Variants of a nanobody against an actinomycete phosphotransferase family protein

The starting design is a nanobody of 115 residues, modelled against a phosphotransferase enzyme family protein from Actinomycetes. It lies across several helices and loops of the target, using its three CDR loops and part of its framework. All structures here are predictions, and every effect on binding is computed from them rather than measured.

Target sequence: MTQLPWSELPRSVRDEVERRVGRVTASHPATGGRSNITTTLHTPHGPVFIKGARERPFVGSLRNEAATNPYVRELAPALLWSFETDGWVMLGFEHVDGHRADFSPGSADLPLLREALTQLEGLPLPPHATARVERHYDHEPAMSGEALVHSDLNRHNVLIAQGRAHIVDWAWACRGAPWVDLAMCAFGLMVAGHTIQAAEDWCRPSRVWTDGPHLDRFTAAHARVWAHAVSVDPSDWKQRAADIAQRWASAHGMAQTSIRSKEVPP

Starting binder sequence: QLQLVESGGGLVQAGGSMRLSCAASRNVDLDLAGWHRQAPGKQRELVAKIKGDKTTYADSVKGRFTISRDNTKNTVYLQMNSLKVEDTAVYYCAALADFIFSAYWGQGTQVTVSS

Predicted starting complex, target first:
Amino acid sequence: MTQLPWSELPRSVRDEVERRVGRVTASHPATGGRSNITTTLHTPHGPVFIKGARERPFVGSLRNEAATNPYVRELAPALLWSFETDGWVMLGFEHVDGHRADFSPGSADLPLLREALTQLEGLPLPPHATARVERHYDHEPAMSGEALVHSDLNRHNVLIAQGRAHIVDWAWACRGAPWVDLAMCAFGLMVAGHTIQAAEDWCRPSRVWTDGPHLDRFTAAHARVWAHAVSVDPSDWKQRAADIAQRWASAHGMAQTSIRSKEVPP
Amino acid sequence: QLQLVESGGGLVQAGGSMRLSCAASRNVDLDLAGWHRQAPGKQRELVAKIKGDKTTYADSVKGRFTISRDNTKNTVYLQMNSLKVEDTAVYYCAALADFIFSAYWGQGTQVTVSS
């Protein structure tokens, strides 16, 4: 995946952006993400956050994000415009001036995150959201359902601004069981230092939370995803996440899953 | 659905060169691609990886091996020069797509370096 600064976008793309936002005077790239460009542009009319892609899997993801935005306006920064030109898909959003949510124990951000997740639980499934969340988890049937799922809920995708949590990066919005985003959020809490019990207790007030066999099977599938990723690309942070995911599965009676031959070549 | 297919392995004399290829079955942006190897009785080890423009190598192959990618052919290469007997192993292509969710392995190709 190629990450580009604003200045390296094709002139045709930059001109089309500037037609919408005015002359760009500075840009501040964001880190991470699954786009060819993610940056805040400074304009005479204030900052605008943009995402853009030309590489095939990310083009589809940005189209999905653009289509999803009208259905999640209560939670996400408003999409101001989008266009496609010269092979690029470009999205412009309202800038949210805030901080990344602190998922650590005792954080004042956690009650705000709960409010946002409660709002998400009440949203209808957009008609275009036909992809299934479990496709990434060996098609684990326990994760199937007809609820809107963000599918990438973690501290990097939650902004706290003006006493509210905003959920960003809807590029993977899809369908699944209504508890899946909460389960991913619980994992994020564990990564941030909560015990398994504390993270699950934080989720239990939600009307969609599950404590039964479906969660057991999710923890096993989730642990396999992390173990598989570590096997392909070892790193300290992936290993730490994989270790936590495995401990979570073990706590659910899904102790050490057998490594299948496709996960570890003979 | 994505398949990785290795080719280019075989027998080579010490000091020789060999190029391994790994073709993806369809045009997809791989977040990361790499080569692992497993010698008889040894644990599998990462040999080289490429993510964007960044390459990384195991110490045992630095300066001798080069990983590269041709996005127009959906193919990742491992150029192996100055081969040593201890480079004898099954070499596996591996890739991640979609962050951590789509990990793929090839079936492997044997490289045998004779003295």
């Amino acid at each position: 995946m190629t990450q580009l600064p604003w200045s390296e976008l094709p002139r045709s793309v930059r001109d089309e952006v500037e037609r919408r936002v005015g002359r760009v005077t500075a840009s501040h790239p964001a880190t991470g993400g699954r786009s060819n460009i993610t940056t805040t542009l400074h304009t005479p009319h204030g900052p605008v956050f943009i995402k853009g892609a030309r590489e095939r899997p990310f083009v589809g993801s940005l189209r999905n994000e653009a289509a999803t935005n009208p259905y999640v306006r209560e939670l996400a920064p408003a999409l101001l415009w989008s266009f496609e030109t010269d092979g690029w898909v470009m999205l412009g959003f309202e800038h949210v001036d805030g901080h990344r949510a602190d998922f650590s124990p005792g954080s004042a951000d956690l009650p705000l995150l709960r409010e946002a997740l409660t709002q998400l639980e009440g949203l209808p499934l957009p008609p275009h959201a036909t992809a299934r969340v479990e496709r990434h988890y060996d098609h684990e049937p326990a994760m199937s359902g007809e609820a809107l799922v963000h599918s990438d809920l973690n501290r990097h995708n939650v902004l706290i601004a003006q006493g509210r949590a905003h959920i960003v990066d809807w590029a993977w919005a899809c369908r699944g069981a209504p508890w899946v985003d909460l389960a991913m959020c619980a994992f994020g809490l564990m990564v941030a230092g909560h015990t398994i019990q504390a993270a699950e207790d934080w989720c239990r007030p939600s009307r969609v939370w599950t404590d039964g066999p479906h969660l057991d099977r999710f923890t096993a599938a989730h642990a396999r995803v992390w173990a598989h990723a570590v096997s392909v690309d070892p790193s300290d942070w992936k290993q730490r996440a994989a270790d936590i995911a495995q401990r979570w599965a073990s706590a659910h009676g899904m102790a050490q899953t057998s490594i299948r031959s496709k996960e570890v070549p003979p | 659905q994505l398949q990785l297919v290795e080719s280019g392995g075989g027998l080579v004399q010490a000091g020789g060169s060999m190029r391994l290829s790994c073709a993806a079955s369809r045009n997809v942006d791989l977040d990361l691609a790499g080569w692992h190897r497993q010698a008889p009785g040894k644990q599998r080890e990462l040999v080289a990886k490429i993510k964007g423009d960044k390459t990384t190598y195991a110490d045992s192959v630095k300066g001798r091996f080069t990983i590269s990618r041709d996005n127009t052919k959906n193919t990742v290469y491992l150029q192996m020069n100055s081969l040593k007997v201890e480079d004898t192993a099954v070499y596996y292509c591996a890739a991640l797509a979609d962050f951590i969710f789509s990990a793929y392995w090839g079936q492997g190709t044997q490289v045998t370096v004779s003295s």

Numbering is sequential along each chain, not by an antibody scheme. In CDR3, binder Ile100 rests against target Val225, Trp226 and Ala229, all helical, while binder Phe101 lies among target His136, Tyr137, Trp172 and Val225. Binder His36, Ala94, Leu96 and Trp105 gather around target Val232. The adjacent target Asp233 touches binder Leu32 and forms a salt bridge with binder Lys49. All replacements below are in the binder.

The first trial is Asp29→Glu, in CDR1. Predicted affinity stands far above that of the starting design. Aspartate touches target Pro57, whereas glutamate, one methylene longer, reaches target Met1 and Phe58, despite coming near the like charge of target Glu55. Binder Asp31 also gains a salt bridge with target Arg34, and binder Leu46 meets target Pro234. The benefit may come from both the longer reach and these indirect gains. This variant becomes the current lead.

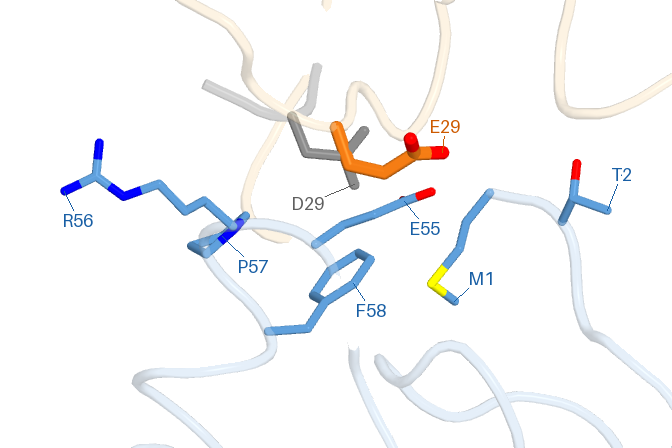
Asp29→Glu near target Met1, Glu55, Pro57 and Phe58, with the old side chain gray, the new one orange and target residues blue. In every panel, a dashed line is a polar contact in that particular model; the description keeps to bonds found in a majority of the models.

With Glu29→Tyr, predicted binding suffers. Tyrosine keeps the contacts with target Met1 and Phe58, adds a hydrogen bond to the Met1 backbone and removes the like charge. These look like local gains, but the salt bridge from binder Asp31 to target Arg34 disappears, which may outweigh them. The current lead keeps Glu29.

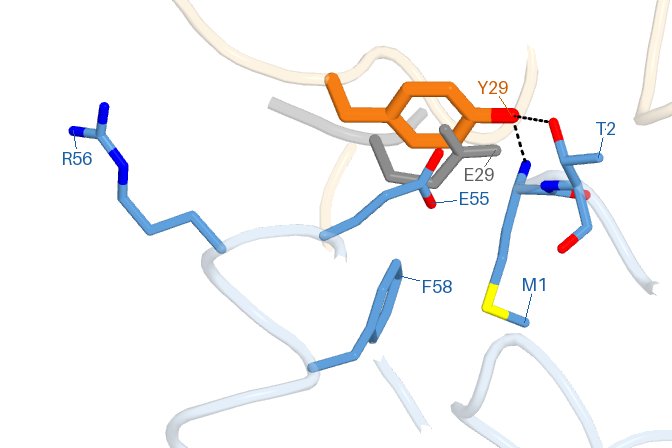
Glu29→Tyr beside target Met1, Glu55 and Phe58.

If the binder acquires Leu32→Met/Leu96→Tyr, the complex is expected to be far less stable. In the current lead, Leu32 touches target Asp233 and Leu96 lies against target Ala229 and Val232. The variant cannot be placed reliably on the target. Longer or bulkier side chains may fit poorly here, but neither replacement can be blamed alone, and both are dropped.

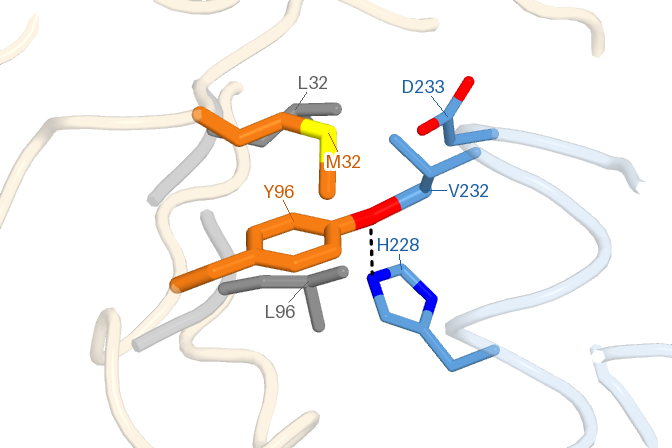
Leu32→Met/Leu96→Tyr near target His228, Val232 and Asp233, with the old binder laid onto the new pose.

After Ile100→Pro, computed affinity falls far below that of the current lead. The binder shifts, and position 100 leaves target Val225, Trp226 and Ala229 for His136 and Tyr137. Binder Phe99 gains a backbone hydrogen bond to target His136, but binder Glu29 loses target Met1 and Phe58. Proline restricts the backbone and lacks isoleucine's projecting branch, so it probably alters both loop shape and packing. Isoleucine stays.

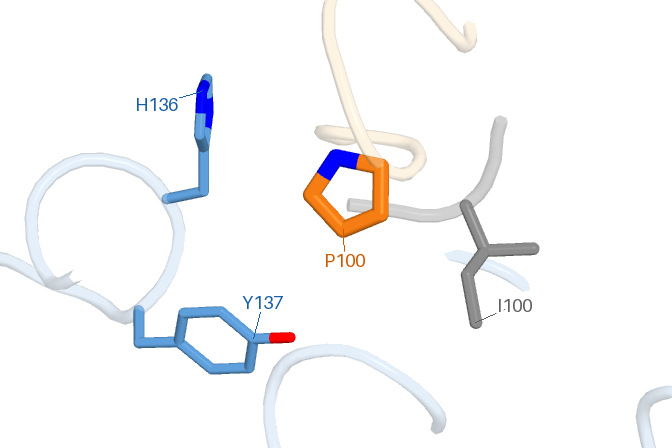
Ile100→Pro near target His136 and Tyr137, with the old binder laid onto the new pose.

With Phe101→Tyr, modelled binding improves. The ring has the same target neighbours before and after: His136, Tyr137, Trp172 and Val225. A hydroxyl may suit this partly polar, aromatic setting, but no new hydrogen bond appears, and the contacts do not explain the gain. Tyr101 joins Glu29 in the current lead.

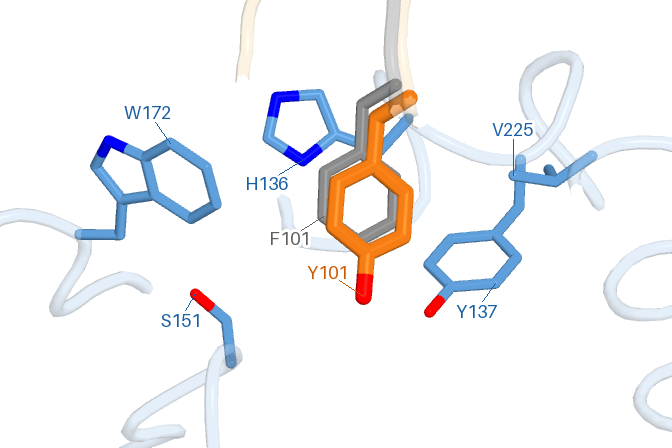
Phe101→Tyr among target His136, Tyr137, Trp172 and Val225.

When this new lead acquires Ile100→Pro, the predicted complex is far less stable. Isoleucine again lies on target Val225, Trp226 and Ala229, while the proline variant has no dependable placement. Tyr101 evidently does not compensate, and the replacement is set aside.

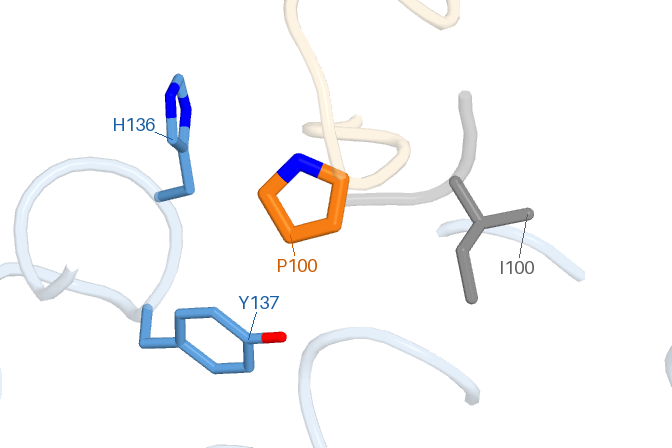
Ile100→Pro beside target His136 and Tyr137, with the earlier binder superimposed on the new pose.

Predicted affinity after Lys54→Ser stands about level with that of the current lead. Neither side chain at this CDR2 position makes a lasting contact with the target, which probably explains why removing a charge matters so little. Lys54 is retained.

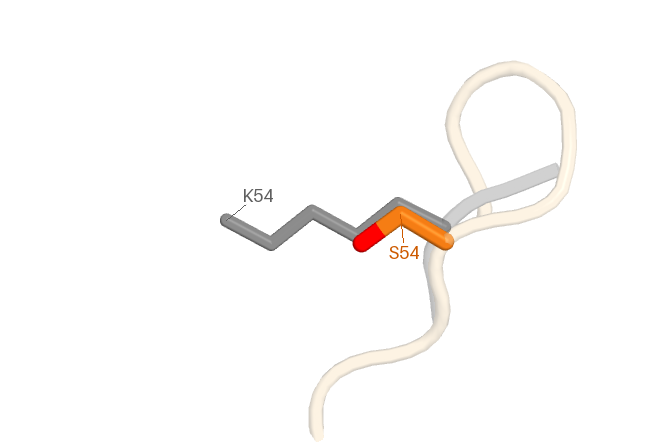
Lys54→Ser, with no target residue close enough to be drawn.

In the trial of Glu29→Tyr/Leu30→Phe, computed binding improves. By now Glu29 touches target Met1, Pro57 and Phe58 and hydrogen bonds to the Met1 backbone. Tyrosine preserves all of this without placing a negative charge near target Glu55, and this time binder Asp31 keeps its salt bridge. Position 30 has no steady target contact as either leucine or phenylalanine. Phe30 might support the loop's shape, but Tyr101 has also arrived since tyrosine was tried alone at 29, so the credit cannot be assigned. Both replacements enter the current lead.

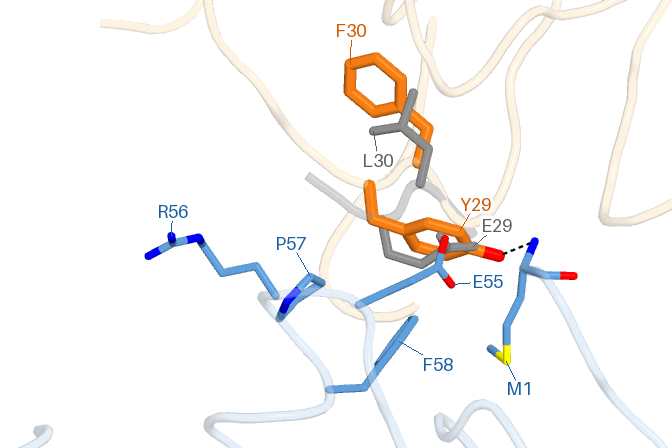
Glu29→Tyr/Leu30→Phe with target Met1, Glu55, Pro57 and Phe58.

With Ile100→Pro on this background, the complex is expected to be far less stable. Position 100 again trades target Val225, Trp226 and Ala229 for His136 and Tyr137, which binder Tyr101 gives up. Binder Phe99 finds new partners but loses target Trp237. Proline appears to displace its aromatic neighbour, and it is not kept.

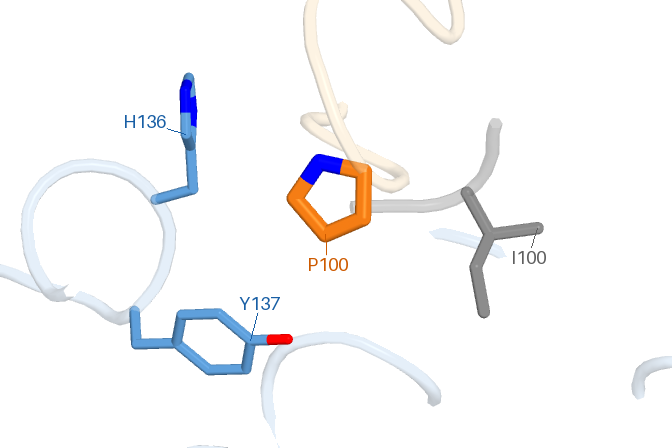
Ile100→Pro with target His136 and Tyr137, the old binder overlaid on the new pose.

Modelled affinity after Leu96→Tyr/Ile100→Pro stands far below that of the current lead. The original aliphatic pair covers target Val225, Trp226, Ala229 and Val232, and no trustworthy arrangement emerges without it. Since proline alone is already very costly, the trial says little about Tyr96. Neither is carried forward.

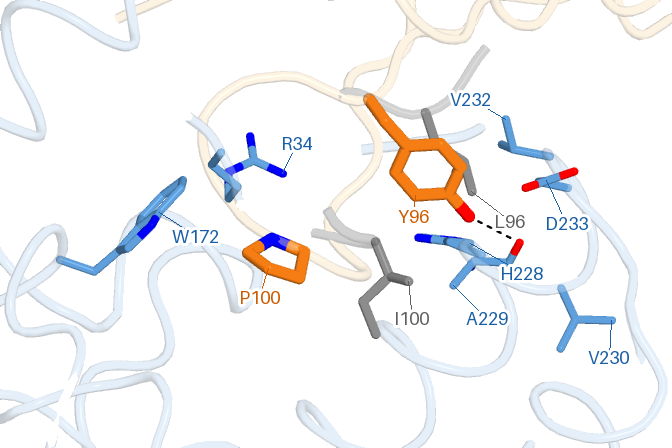
Leu96→Tyr/Ile100→Pro near target Trp172, His228, Ala229 and Val232.

With Ile100→Tyr, predicted binding suffers, though less than with proline. Tyrosine still touches target Val225, Trp226 and Ala229. However, binder Tyr101 loses target Val225, while binder Asp98 gains target His136. The larger ring may crowd a surface that positions 100 and 101 share. The current lead keeps isoleucine.

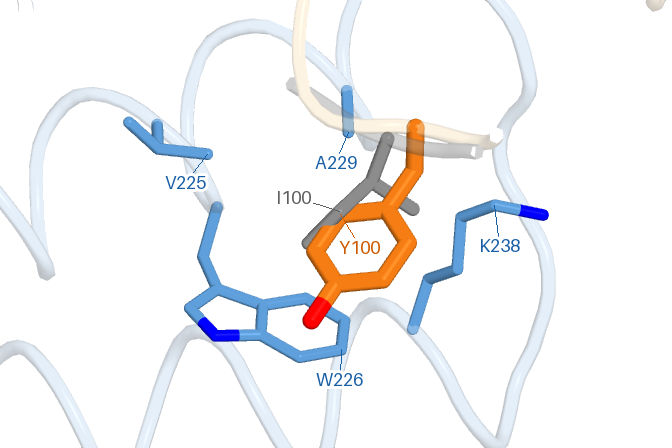
Ile100→Tyr against target Val225, Trp226 and Ala229.

Should the binder acquire Asp31→Gly, the modelled complex is far less stable. Aspartate forms a salt bridge with target Arg34, whereas glycine makes no persistent contact. Loss of the charge pair is the simplest explanation, although glycine may also loosen CDR1. Asp31 stays.

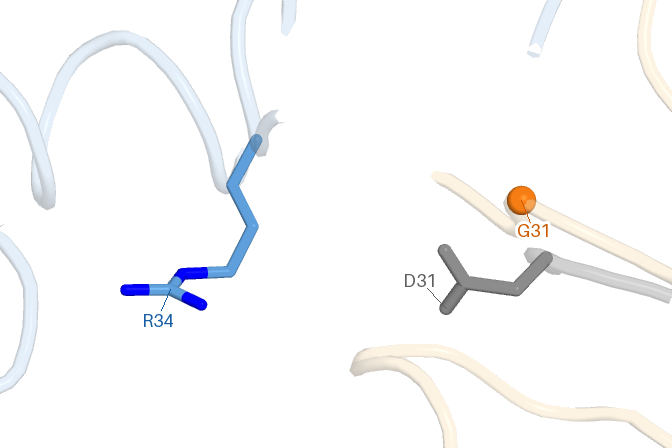
Asp31→Gly beside target Arg34.

After Leu96→Met/Ala103→His, predicted affinity lies far below that of the current lead. Leu96 contacts target Ala229 and Val232, and Ala103 meets target His228. The variant's position is too uncertain to assign contacts. Histidine may be too large for a space that holds a methyl group, but its effect cannot be separated from methionine's. Both are discarded.

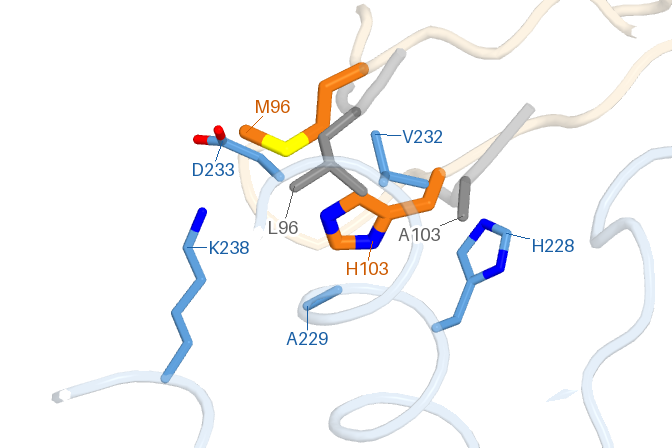
Leu96→Met/Ala103→His near target His228, Ala229 and Val232.

With Phe99→Thr/Ile100→Pro, computed binding suffers greatly. Position 99 moves from target Trp237 to His136 and Trp172, and position 100 leaves its helical patch for target Trp172. Binder Tyr101 gains target Trp226 but loses His136, Tyr137 and Trp172. Proline alone could account for such a disruption, so threonine's share is unknown. The current lead is unchanged.

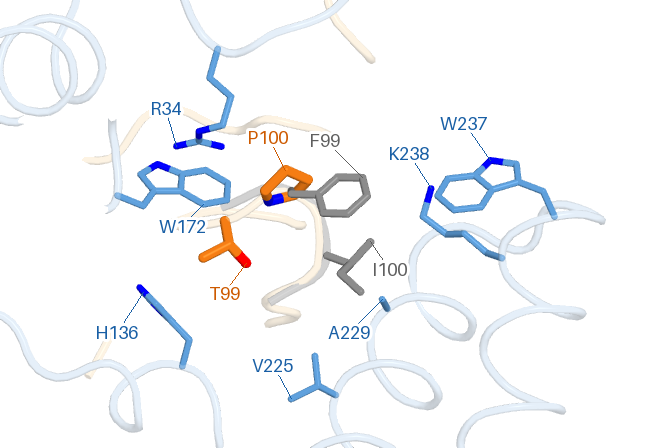
Phe99→Thr/Ile100→Pro with target His136, Trp172, Val225, Ala229 and Trp237.

Given Tyr29→Leu/Leu32→His, the complex is predicted to be far less stable. Tyr29 lies on target Met1, Pro57 and Phe58, with a hydrogen bond to the Met1 backbone, and Leu32 touches target Asp233. The variant yields no reliable binding geometry. Losing the aromatic side chain at 29, introducing a polar ring at 32, or both could be responsible. Neither is adopted.

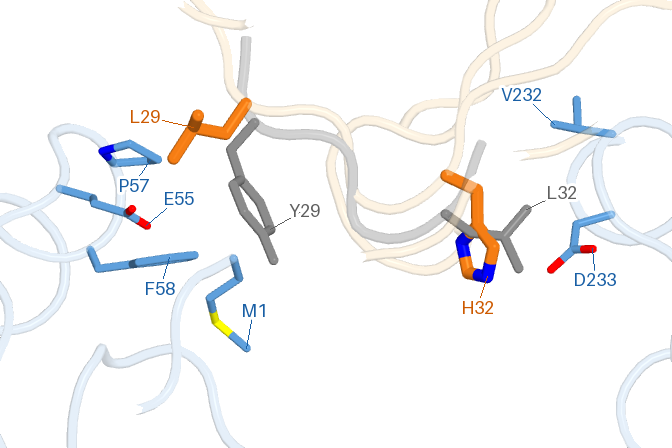
Tyr29→Leu/Leu32→His near target Met1, Pro57, Phe58 and Asp233.

Expected affinity after Leu32→Lys stands far below that of the current lead. Because leucine touches target Asp233, a positive charge might seem suitable, yet the variant settles into no clear position. That aspartate already pairs with binder Lys49, so another lysine may bring repulsion and a desolvation cost while sacrificing leucine's fit. Leu32 remains.

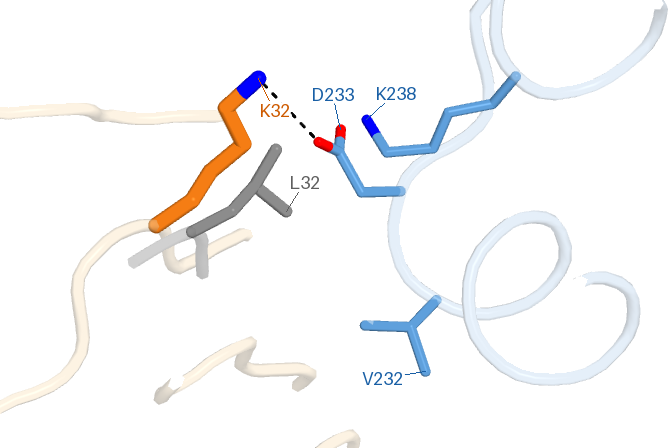
Leu32→Lys near target Val232, Asp233 and Lys238.

With Tyr101→Ser, predicted binding suffers severely. Tyrosine spans target His136, Tyr137, Trp172 and Val225, while the serine variant cannot be positioned with confidence. Serine keeps a hydroxyl but has no ring, and since phenylalanine also reaches these neighbours, the ring is probably the main requirement. Tyr101 is kept.

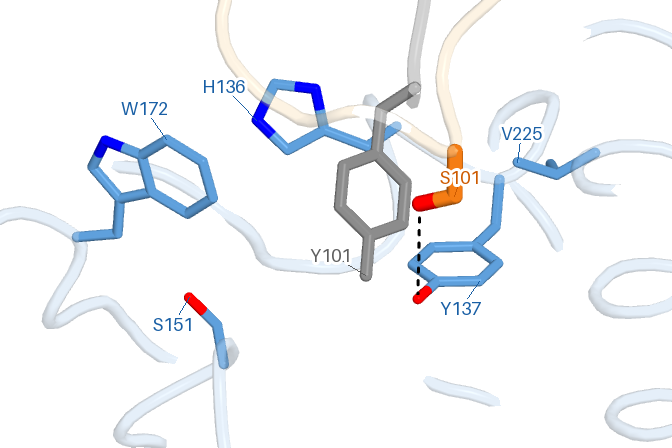
Tyr101→Ser among target His136, Tyr137, Trp172 and Val225.

The best design of the series carries Asp29→Tyr/Leu30→Phe/Phe101→Tyr relative to the start. Its predicted binding is far better than that of the starting design, and its interface is modelled with confidence.

Final binder sequence: QLQLVESGGGLVQAGGSMRLSCAASRNVYFDLAGWHRQAPGKQRELVAKIKGDKTTYADSVKGRFTISRDNTKNTVYLQMNSLKVEDTAVYYCAALADFIYSAYWGQGTQVTVSS

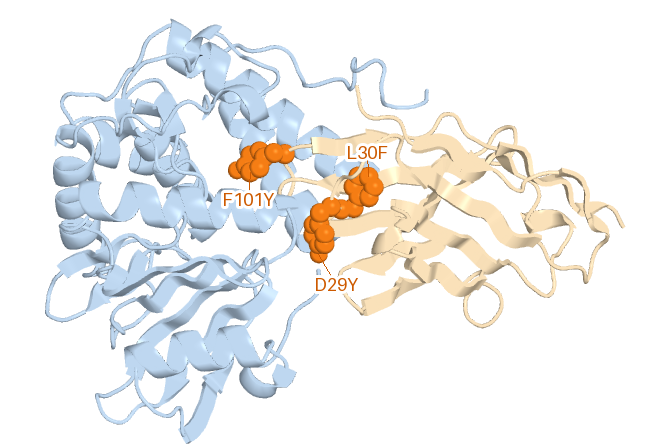
The whole final complex, with the target pale blue, the binder pale orange and the side chains that differ from the start as orange spheres.

Against this target, the predictions favor a binder whose CDR3 presents a branched aliphatic side chain beside an aromatic one: Ile100 on target Val225, Trp226 and Ala229, and a ring at 101, preferably tyrosine, among target His136, Tyr137 and Trp172. In CDR1 they favor Asp31 paired with target Arg34, and leucine at 32. Binder position 29 does better when it reaches target Met1 and Phe58, with tyrosine surpassing glutamate only in the company of Phe30 and Tyr101. Binder His36 and Trp105 around target Val232, and binder Lys49 opposite target Asp233, also form part of the interface, though they are never varied.

The predictions disfavor proline at binder position 100 on every background tried, and tyrosine there to a lesser degree. They also weigh against glycine at 31, lysine at 32 and serine at 101. Binder Leu96, Phe99 and Ala103 are replaced only in paired trials, all with large predicted losses, so keeping them is the cautious choice.